# Mutating a nanobody against a bacterial cupin

The target is a bacterial cupin domain-containing protein.

Target sequence: MFVMNEEGKKFDLKEGIHSTIKGFGGGLMAVENKFEEGAVAPDHKHVHEQIAYIVSGEFEFSLNGEKRLLKAGDSLYAASQEEHGCVCIKAGTVLDVFSPQREDFLQR

Starting nanobody sequence: QVQLQESGGGLVQSGGSLRLSCAASRNISSFVFMGWYRQAPGNQRELVASINSSGIIRYVDSVKGRFTISRDIAENTVYLQMNSLNPEDTAVYYCKGTLTGGGDAFSYWGKGTQVTVSS

Computed backbone of the complex, before any changes:
């Protein structure tokens, strides 16, 4: 499955967070999340393992209550049911990879 | 209901200073993000300075070193100290605050205050 830059299913994850599905196959899903400055993904958890990779911008991420400022090139691994969230400090893009795929995102 | 009200705008000569205030109807330590934005005629609204609940501060490059964002928890107010103003700083300045609840985030805006910098 090739997904070109302007392709892929789009939806708004939260206010100011614009999501594009960049690939999926059951065992993996990649989602590109473009954040506006001040956009918030409130702390949440799910069964899916997740990697968040910062493509651009600056974000304060929370993982099990610990907070870190992440910038381009930084990443986070969240195990199944680990609580995580973030606040966008400088507008940018986060690549989220889930295992297994987020079926709920396919139904959006 | 959350309300944000800006004050402190006005007319100032180039090189002058102004202090903007944003009074909140809710404890400002509850906001996960607060920021000052501005909109000049014909432009999109843009961030100027921000502070998050952890105290992380950001300035856009054009105001860095001249503007200072701060907050006073006791006064329930966020400030923008604007020094060394120039005519390109002329805009309507807006205060924004973001709260979370029920798994969602909600942003609130003030009505804005005009800042005019004359040469």
């Amino acid at each position: 499955m090739f997904v070109m830059n302007e392709e892929g299913k789009k939806f708004d994850l939260k206010e100011g967070i614009h999501s594009t599905i960049k690939g999926f196959g059951g065992g993996l899903m990649a989602v590109e999340n473009k954040f506006e400055e001040g956009a918030v993904a409130p702390d949440h958890k799910h069964v899916h393992e997740q990697i968040a990779y910062i493509v651009s911008g600056e974000f304060e991420f929370s993982l099990n209550g610990e907070k870190r400022l992440l910038k381009a090139g930084d990443s986070l691994y969240a195990a199944s049911q680990e609580e995580h969230g973030c606040v966008c400090i400088k507008a940018g893009t986060v690549l989220d990879v889930f295992s297994p795929q987020r079926e709920d995102f396919l139904q959006r | 209901q959350v309300q944000l009200q800006e004050s402190g705008g006005g007319l100032v000569q180039s090189g002058g200073s102004l202090r903007l205030s944003c009074a909140a109807s809710r404890n400002i330590s509850s906001f996960v993000f607060m920021g000052w934005y501005r909109q000049a005629p014909g432009n999109q609204r843009e961030l100027v300075a921000s502070i998050n609940s952890s105290g992380i501060i950001r300035y856009v490059d054009s105001v860095k070193g001249r503007f200072t964002i701060s907050r006073d928890i006791a006064e329930n107010t966020v400030y923008l100290q604007m020094n060394s103003l120039n005519p390109e700083d002329t805009a309507v300045y807006y205060c924004k605050g973001t709260l979370t609840g029920g798994g969602d985030a909600f942003s609130y805006w003030g009505k804005g205050t005009q800042v005019t910098v004359s040469s």

All structures and outcomes here are computed predictions, not measurements, and real binding may differ.

## Step 1: F33E

Phe33, in the binder's CDR1 loop, rests against target Gly38 and Val87, and becomes glutamate. The variant ranks far worse than the starting design, which remains the parent. No reliable binding position emerges, probably because a charged carboxylate is a poor substitute for a ring covering nonpolar surface.

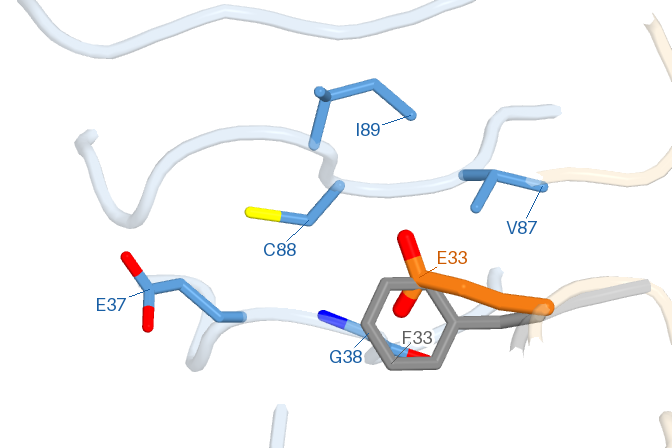
F33E overlaid on the parent's pose near target Gly38 and Val87, with the old side chain gray, the new one orange and target residues blue. The close-ups each come from a single predicted structure, whose polar contacts are dashed; the text follows the consensus of the predictions, so the two can differ.

## Step 2: F33Y and S53G

The same ring over target Gly38 and Val87 gains a hydroxyl, while CDR2 Ser53, which grazes target Lys67, loses its side chain. The pair ranks better and becomes the parent. Tyr33 keeps the ring's contacts and Gly53 makes no lasting ones, so the contacts do not explain the gain.

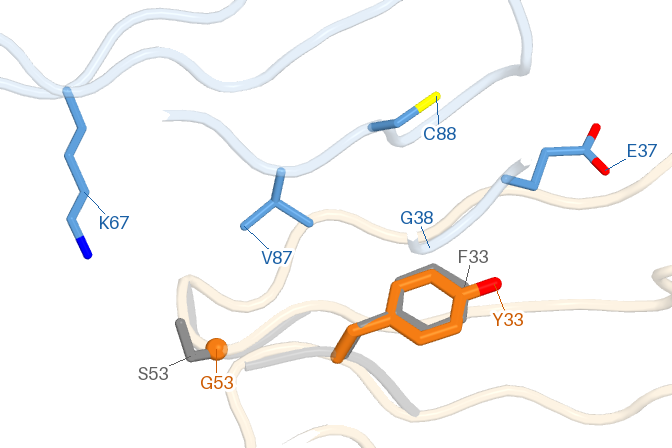
F33Y and S53G with target Gly38, Lys67 and Val87.

## Step 3: N52I, G102R and D104E

In CDR2, Asn52 hydrogen-bonds to target Glu60 and touches Ile89. In CDR3, Gly102 has no regular partner, and Asp104 forms a salt bridge with target Lys14. Mutating all three gives a better-ranked design, which is carried forward.

Ile52 lies against target Glu60 and Ile89, Glu104 keeps the bridge, and Arg102 stays free. Binder Thr98 regains contact with target Val40, while binder Ile56 leaves Glu60. A nonpolar partner for Ile89 may help, as may a longer acid, but neither is tested alone.

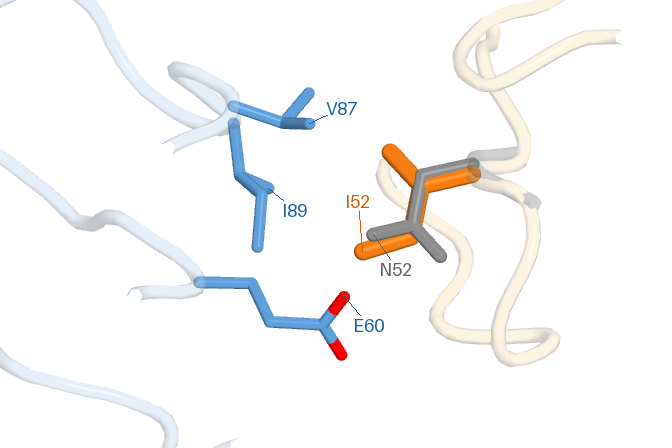
N52I beside target Glu60, Val87 and Ile89.

## Step 4: V32F, I52N and E104L

This step enlarges CDR1 Val32, which touches target Val40, returns Ile52 beside target Glu60 and Ile89 to asparagine, and replaces the acid paired with target Lys14. The result ranks far worse and is dropped. Its placement is uncertain, and crowding at position 32, poorer nonpolar packing and the missing charge are all plausible causes.

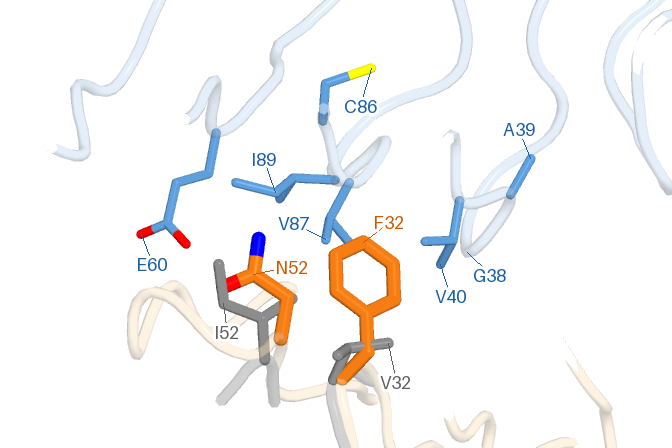
V32F and I52N overlaid on the parent's pose, near target Val40, Glu60 and Ile89.

## Step 5: S54R

CDR2 Ser54, a hydrogen-bond partner of target Glu60, becomes arginine. This mutation alone ranks far worse, leaving the parent in place. The complex is no longer well defined. Although arginine could in principle pair with glutamate, it is probably too long for a spot that a short hydroxyl already reaches.

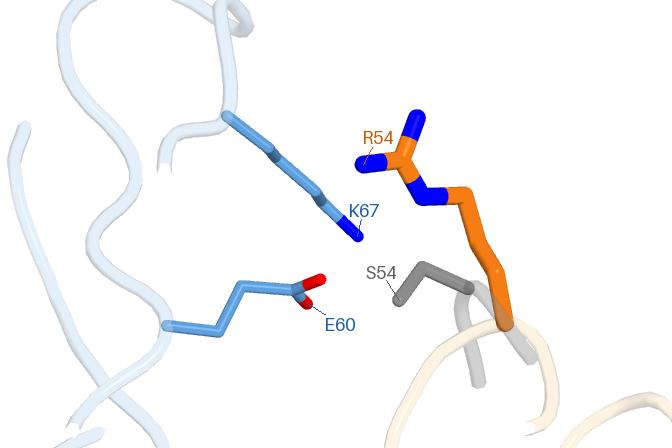
S54R with target Glu60 and Lys67.

## Step 6: V32W and S54N

Binder Val32, against target Val40, becomes tryptophan, and Ser54, bonded to target Glu60, becomes asparagine. The design ranks far worse and is set aside, with no dependable docking predicted. Both side chains grow, so limited room at either site is a reasonable guess.

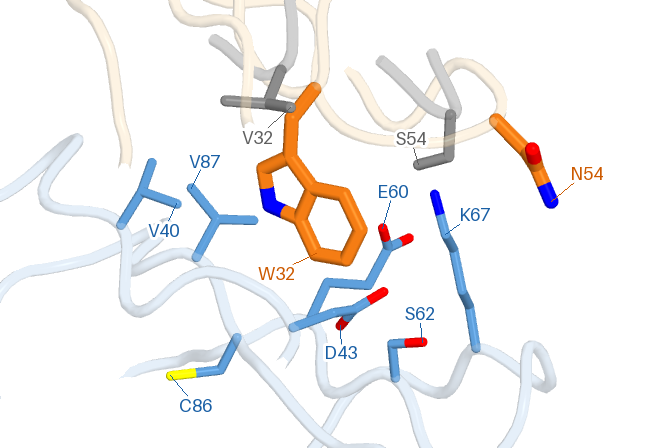
V32W and S54N near target Val40, Glu60 and Val87.

## Step 7: A105P

Proline replaces CDR3 Ala105, which sits on target Val40. The variant ranks better and takes over as parent. Pro105 lies against target Lys14 and Pro42, and neighbouring binder Glu104 now packs along Lys14 as well as pairing with its charge. Proline restricts the backbone, so it may hold the loop in a suitable shape while adding nonpolar surface.

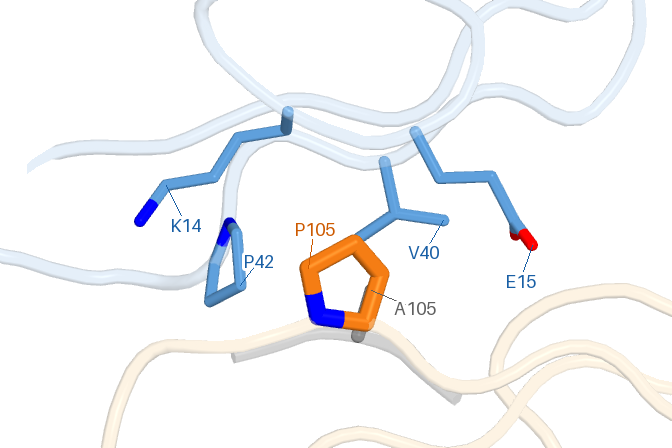
A105P among target Lys14, Val40 and Pro42.

## Step 8: S54G, R58H and G103L

CDR2 Arg58 forms a salt bridge with target Glu37 and lies along Ile89 and Lys90. It changes together with Ser54, the partner of target Glu60, and CDR3 Gly103, whose backbone bonds to target Lys14. The combination ranks far worse and is discarded.

His58 keeps the packing without the bridge, and Gly54 offers no hydrogen bond. Leu103 retains its backbone bond and reaches target His44, so the CDR2 losses seem the likelier cause.

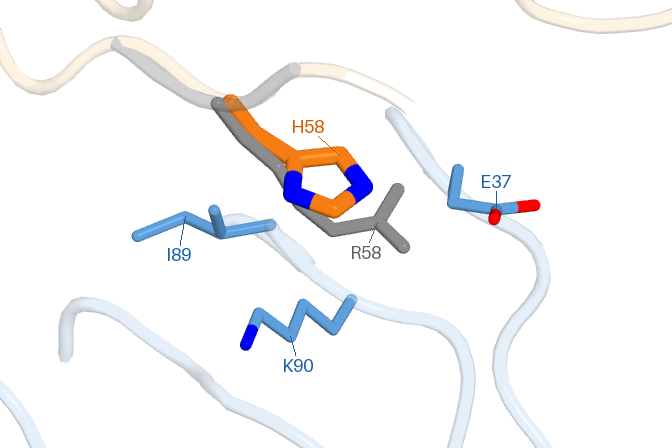
R58H beside target Glu37, Ile89 and Lys90.

## Step 9: Y33I, P105I and F106I

Isoleucine replaces Tyr33, now covering target Glu37, Gly38 and Val87; Pro105, on target Lys14 and Pro42; and CDR3 Phe106, which only brushes target Glu15. The ranking is far worse, and the parent stays. The prediction cannot settle on a placement, perhaps because the broad tyrosine ring and the loop's proline constraint disappear together.

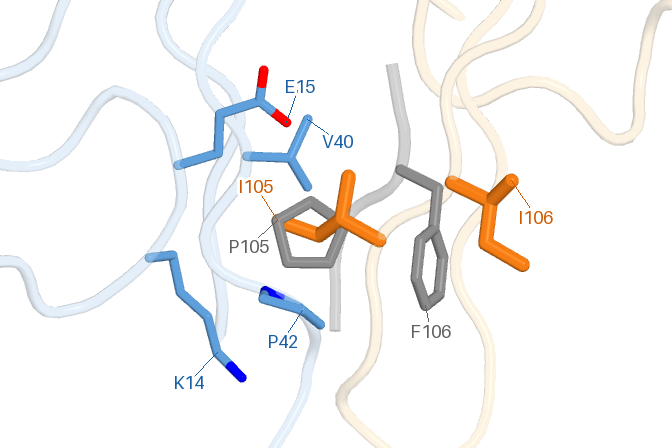
P105I and F106I near target Lys14, Glu15 and Pro42.

## Step 10: Y33F and E104D

Two binder residues revert to their starting identities: Tyr33, over target Glu37, Gly38 and Val87, and Glu104, paired with target Lys14. This ranks far worse and is not kept.

Phe33 loses Val87. Asp104 keeps its bridge, but binder Gly103 loses its backbone bond to Lys14, while Pro105 gains target Val40. The shorter acid may shift CDR3, or the missing hydroxyl may reseat the ring. Even conservative mutations can be costly.

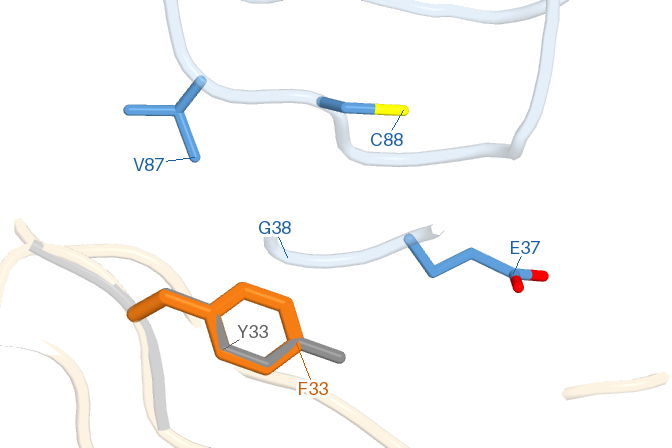
Y33F with target Glu37, Gly38 and Val87.

## Step 11: I56L, R58L and E104Y

CDR2 Ile56, touching target Ile89, changes along with Arg58 and Glu104, the charged partners of target Glu37 and Lys14. The variant ranks far worse, so the parent is retained. No trustworthy arrangement is found. Neither replacement for the charged residues can form a salt bridge, which likely removes anchors from both CDR2 and CDR3.

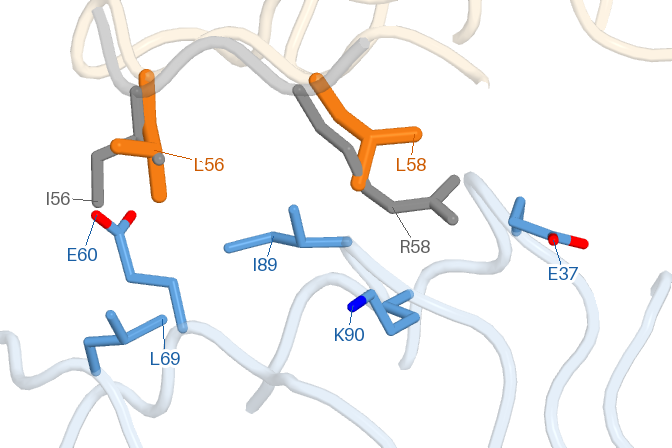
R58L and I56L near target Glu37, Ile89 and Lys90.

## Step 12: V32K, R58Y and E104D

Here the mutations affect binder Val32 on target Val40, Arg58 on target Glu37, Ile89 and Lys90, and Glu104 on target Lys14. Ranking far worse, the design is dropped.

The nanobody docks differently. Lys32 pairs with target Glu36, Tyr58 bonds to target Glu60 and touches Val87 and Ile89, and Asp104 has no stable partner. These new contacts apparently fail to make up for the original arrangement.

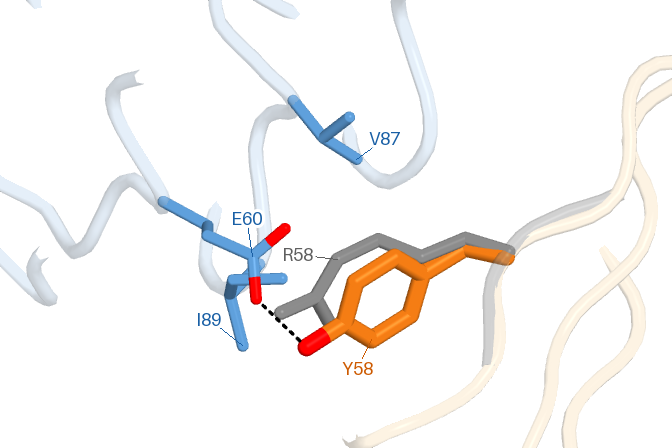
R58Y near target Glu60, Val87 and Ile89, with the parent overlaid on the variant's pose.

## Step 13: I52E, G103R and P105E

Charges replace Ile52, against target Glu60 and Ile89; Gly103, backbone-bonded to target Lys14; and Pro105, against target Lys14 and Pro42. The outcome is a far worse rank, and nothing is carried forward. With the binding position unresolved, the cause is uncertain, but Glu52 could repel target Glu60, and losing proline could loosen CDR3.

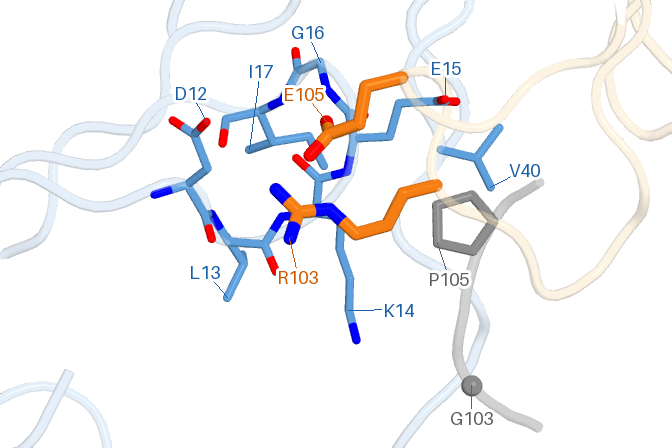
P105E and G103R overlaid on the parent's pose, near target Lys14, Glu15 and Val40.

## Step 14: G53Q, T98V and T100V

CDR3 Thr98 and Thr100, touching target Val40 and Pro42 respectively, become valines, and the unengaged binder Gly53 becomes glutamine. This design ranks better and is the new parent.

Val100 stays on Pro42, Val98 only skims target Gly38 and Val40, and Gln53 remains free. Binder Val32 gains target Val87. Swapping hydroxyls for methyls plausibly suits this nonpolar patch, though no single mutation can take the credit.

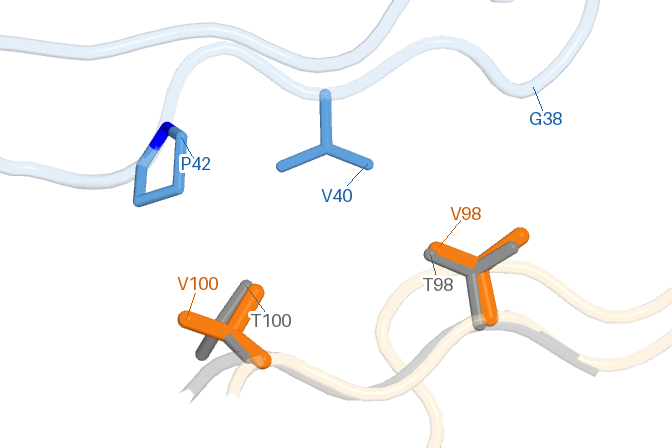
T100V and T98V beside target Gly38, Val40 and Pro42.

## Step 15: V100I

Binder Val100, resting on target Pro42, grows by one carbon. The rank is essentially unchanged, and the parent keeps valine. Ile100 reaches target Val40 as well as Pro42, but binder Gly103 loses its backbone bond to target Lys14, so gain and loss may cancel.

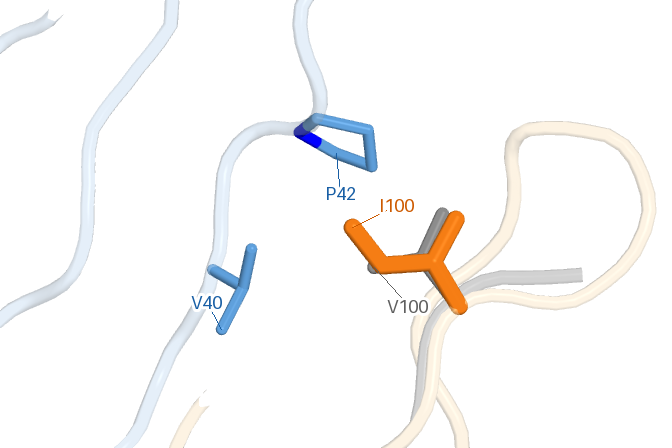
V100I with target Val40 and Pro42.

## Step 16: R58Y, V98T and V100G

Tyrosine replaces Arg58, the partner of target Glu37. Val98, in light contact with target Gly38 and Val40, reverts to threonine, and Val100 on target Pro42 becomes glycine. The variant ranks worse and is left behind.

Tyr58 still lies along target Ile89 and Lys90 but makes no salt bridge. Thr98 and Gly100 only graze the target, and binder Gly103 loses its bond to target Lys14. Lost charge pairing and thinner packing may both contribute.

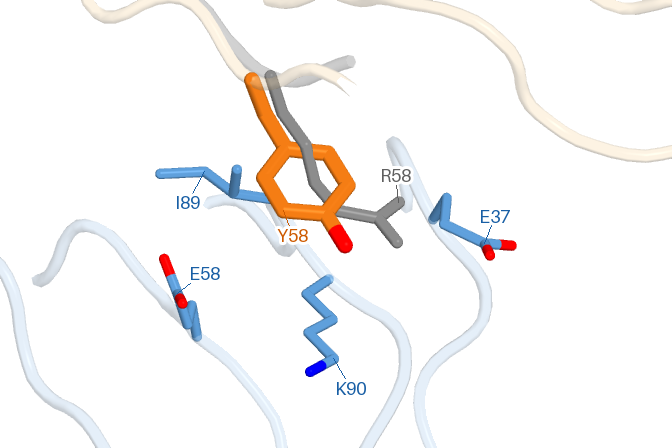
R58Y beside target Glu37, Ile89 and Lys90.

## Step 17: Y33W

Tryptophan takes the place of Tyr33 over target Glu37, Gly38 and Val87. The two designs rank about level, so tyrosine stays. Trp33 covers the same residues, and binder Val98 settles onto target Val40. The site seems to accept a larger ring without rewarding it.

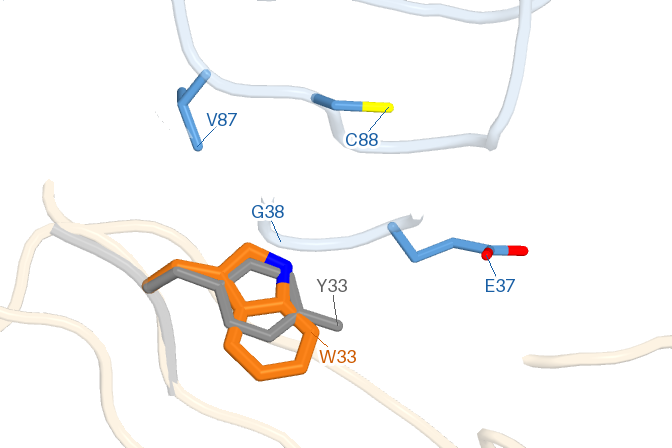
Y33W with target Glu37, Gly38 and Val87.

## Step 18: Y33I and F106Y

Tyr33, on that same patch, becomes isoleucine, while Phe106, at the edge of target Glu15, gains a hydroxyl. The pair ranks worse and is not adopted.

Ile33 keeps target Gly38 and Val87 but misses Glu37, and Tyr106 remains peripheral. Binder Val98 gains target Val40, while Ser107 loses its backbone bond to target Glu15. Either that loss or the reduced coverage at position 33 could be responsible.

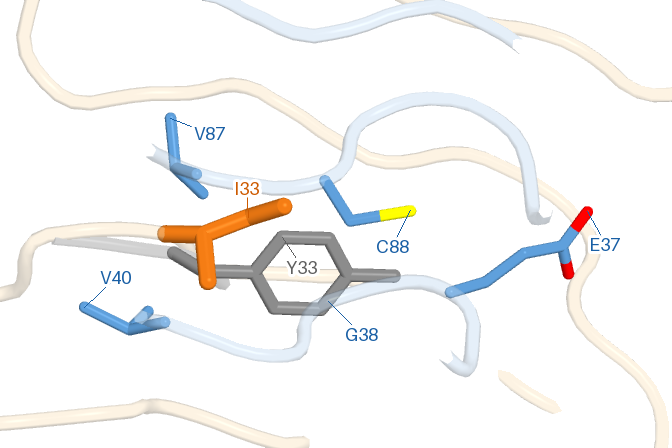
Y33I near target Glu37, Gly38 and Val87.

## Step 19: R58D and P105R

Binder Arg58, bridged to target Glu37, reverses its charge, and Pro105, on target Lys14 and Pro42, becomes arginine. The design ranks far worse, and the parent stands.

Asp58 pairs with target Lys90 but sits near the like charge of target Glu58. Arg105 bridges to target Glu15 and bonds to the backbones of Glu15 and Gly38. Meanwhile, binder Glu104 loses its bridge to Lys14, binder Val32 and Ile52 leave target Val87, and binder Lys64 approaches target Lys90. Repulsion and lost contacts probably outweigh the new bridges.

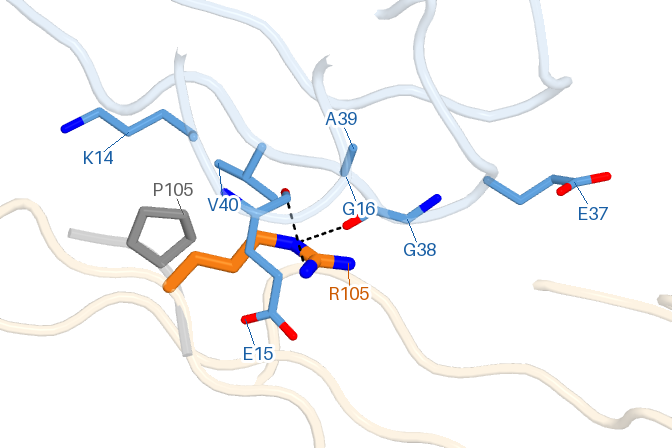
P105R among target Lys14, Glu15, Gly38 and Val40.

## The final design and what the target favors

The best design comes from step 14 and ranks far better than the start. It carries F33Y, N52I, S53Q, T98V, T100V, G102R, D104E and A105P, and its interface is predicted with confidence.

Final sequence: QVQLQESGGGLVQSGGSLRLSCAASRNISSFVYMGWYRQAPGNQRELVASIIQSGIIRYVDSVKGRFTISRDIAENTVYLQMNSLNPEDTAVYYCKGVLVGRGEPFSYWGKGTQVTVSS

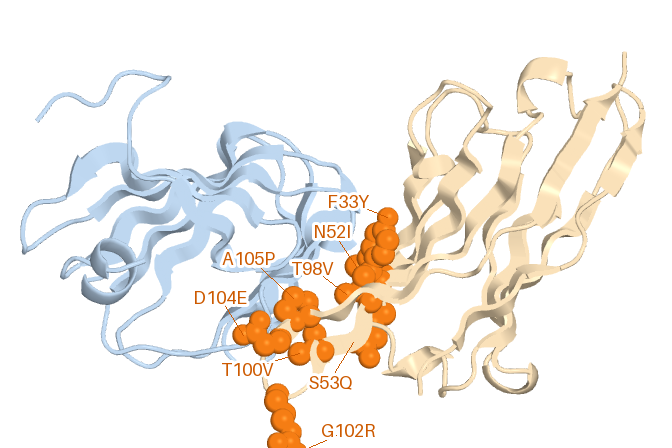
The final complex, with the target pale blue, the binder pale orange and side chains that differ from the start as orange spheres.

The predictions favor a binder that covers target Val40, Pro42, Val87 and Ile89 with modest nonpolar side chains: Val32, Ile52, and valine or isoleucine at 100. They prefer tyrosine or tryptophan at binder position 33, over target Glu37, Gly38 and Val87, and proline at 105, against target Lys14 and Pro42.

Around this packing, they favor binder Arg58 paired with target Glu37, a small Ser54 bonded to target Glu60, and Glu104 with the Gly103 backbone holding target Lys14. Binder positions 53 and 102 make no steady contact.

The clearest things to avoid are glutamate at 33 and arginine at 54, each tested alone. Bulk at 32, an acid at 52, and replacement of Arg58 or Glu104 also appear disfavored, although that evidence comes only from combined mutations.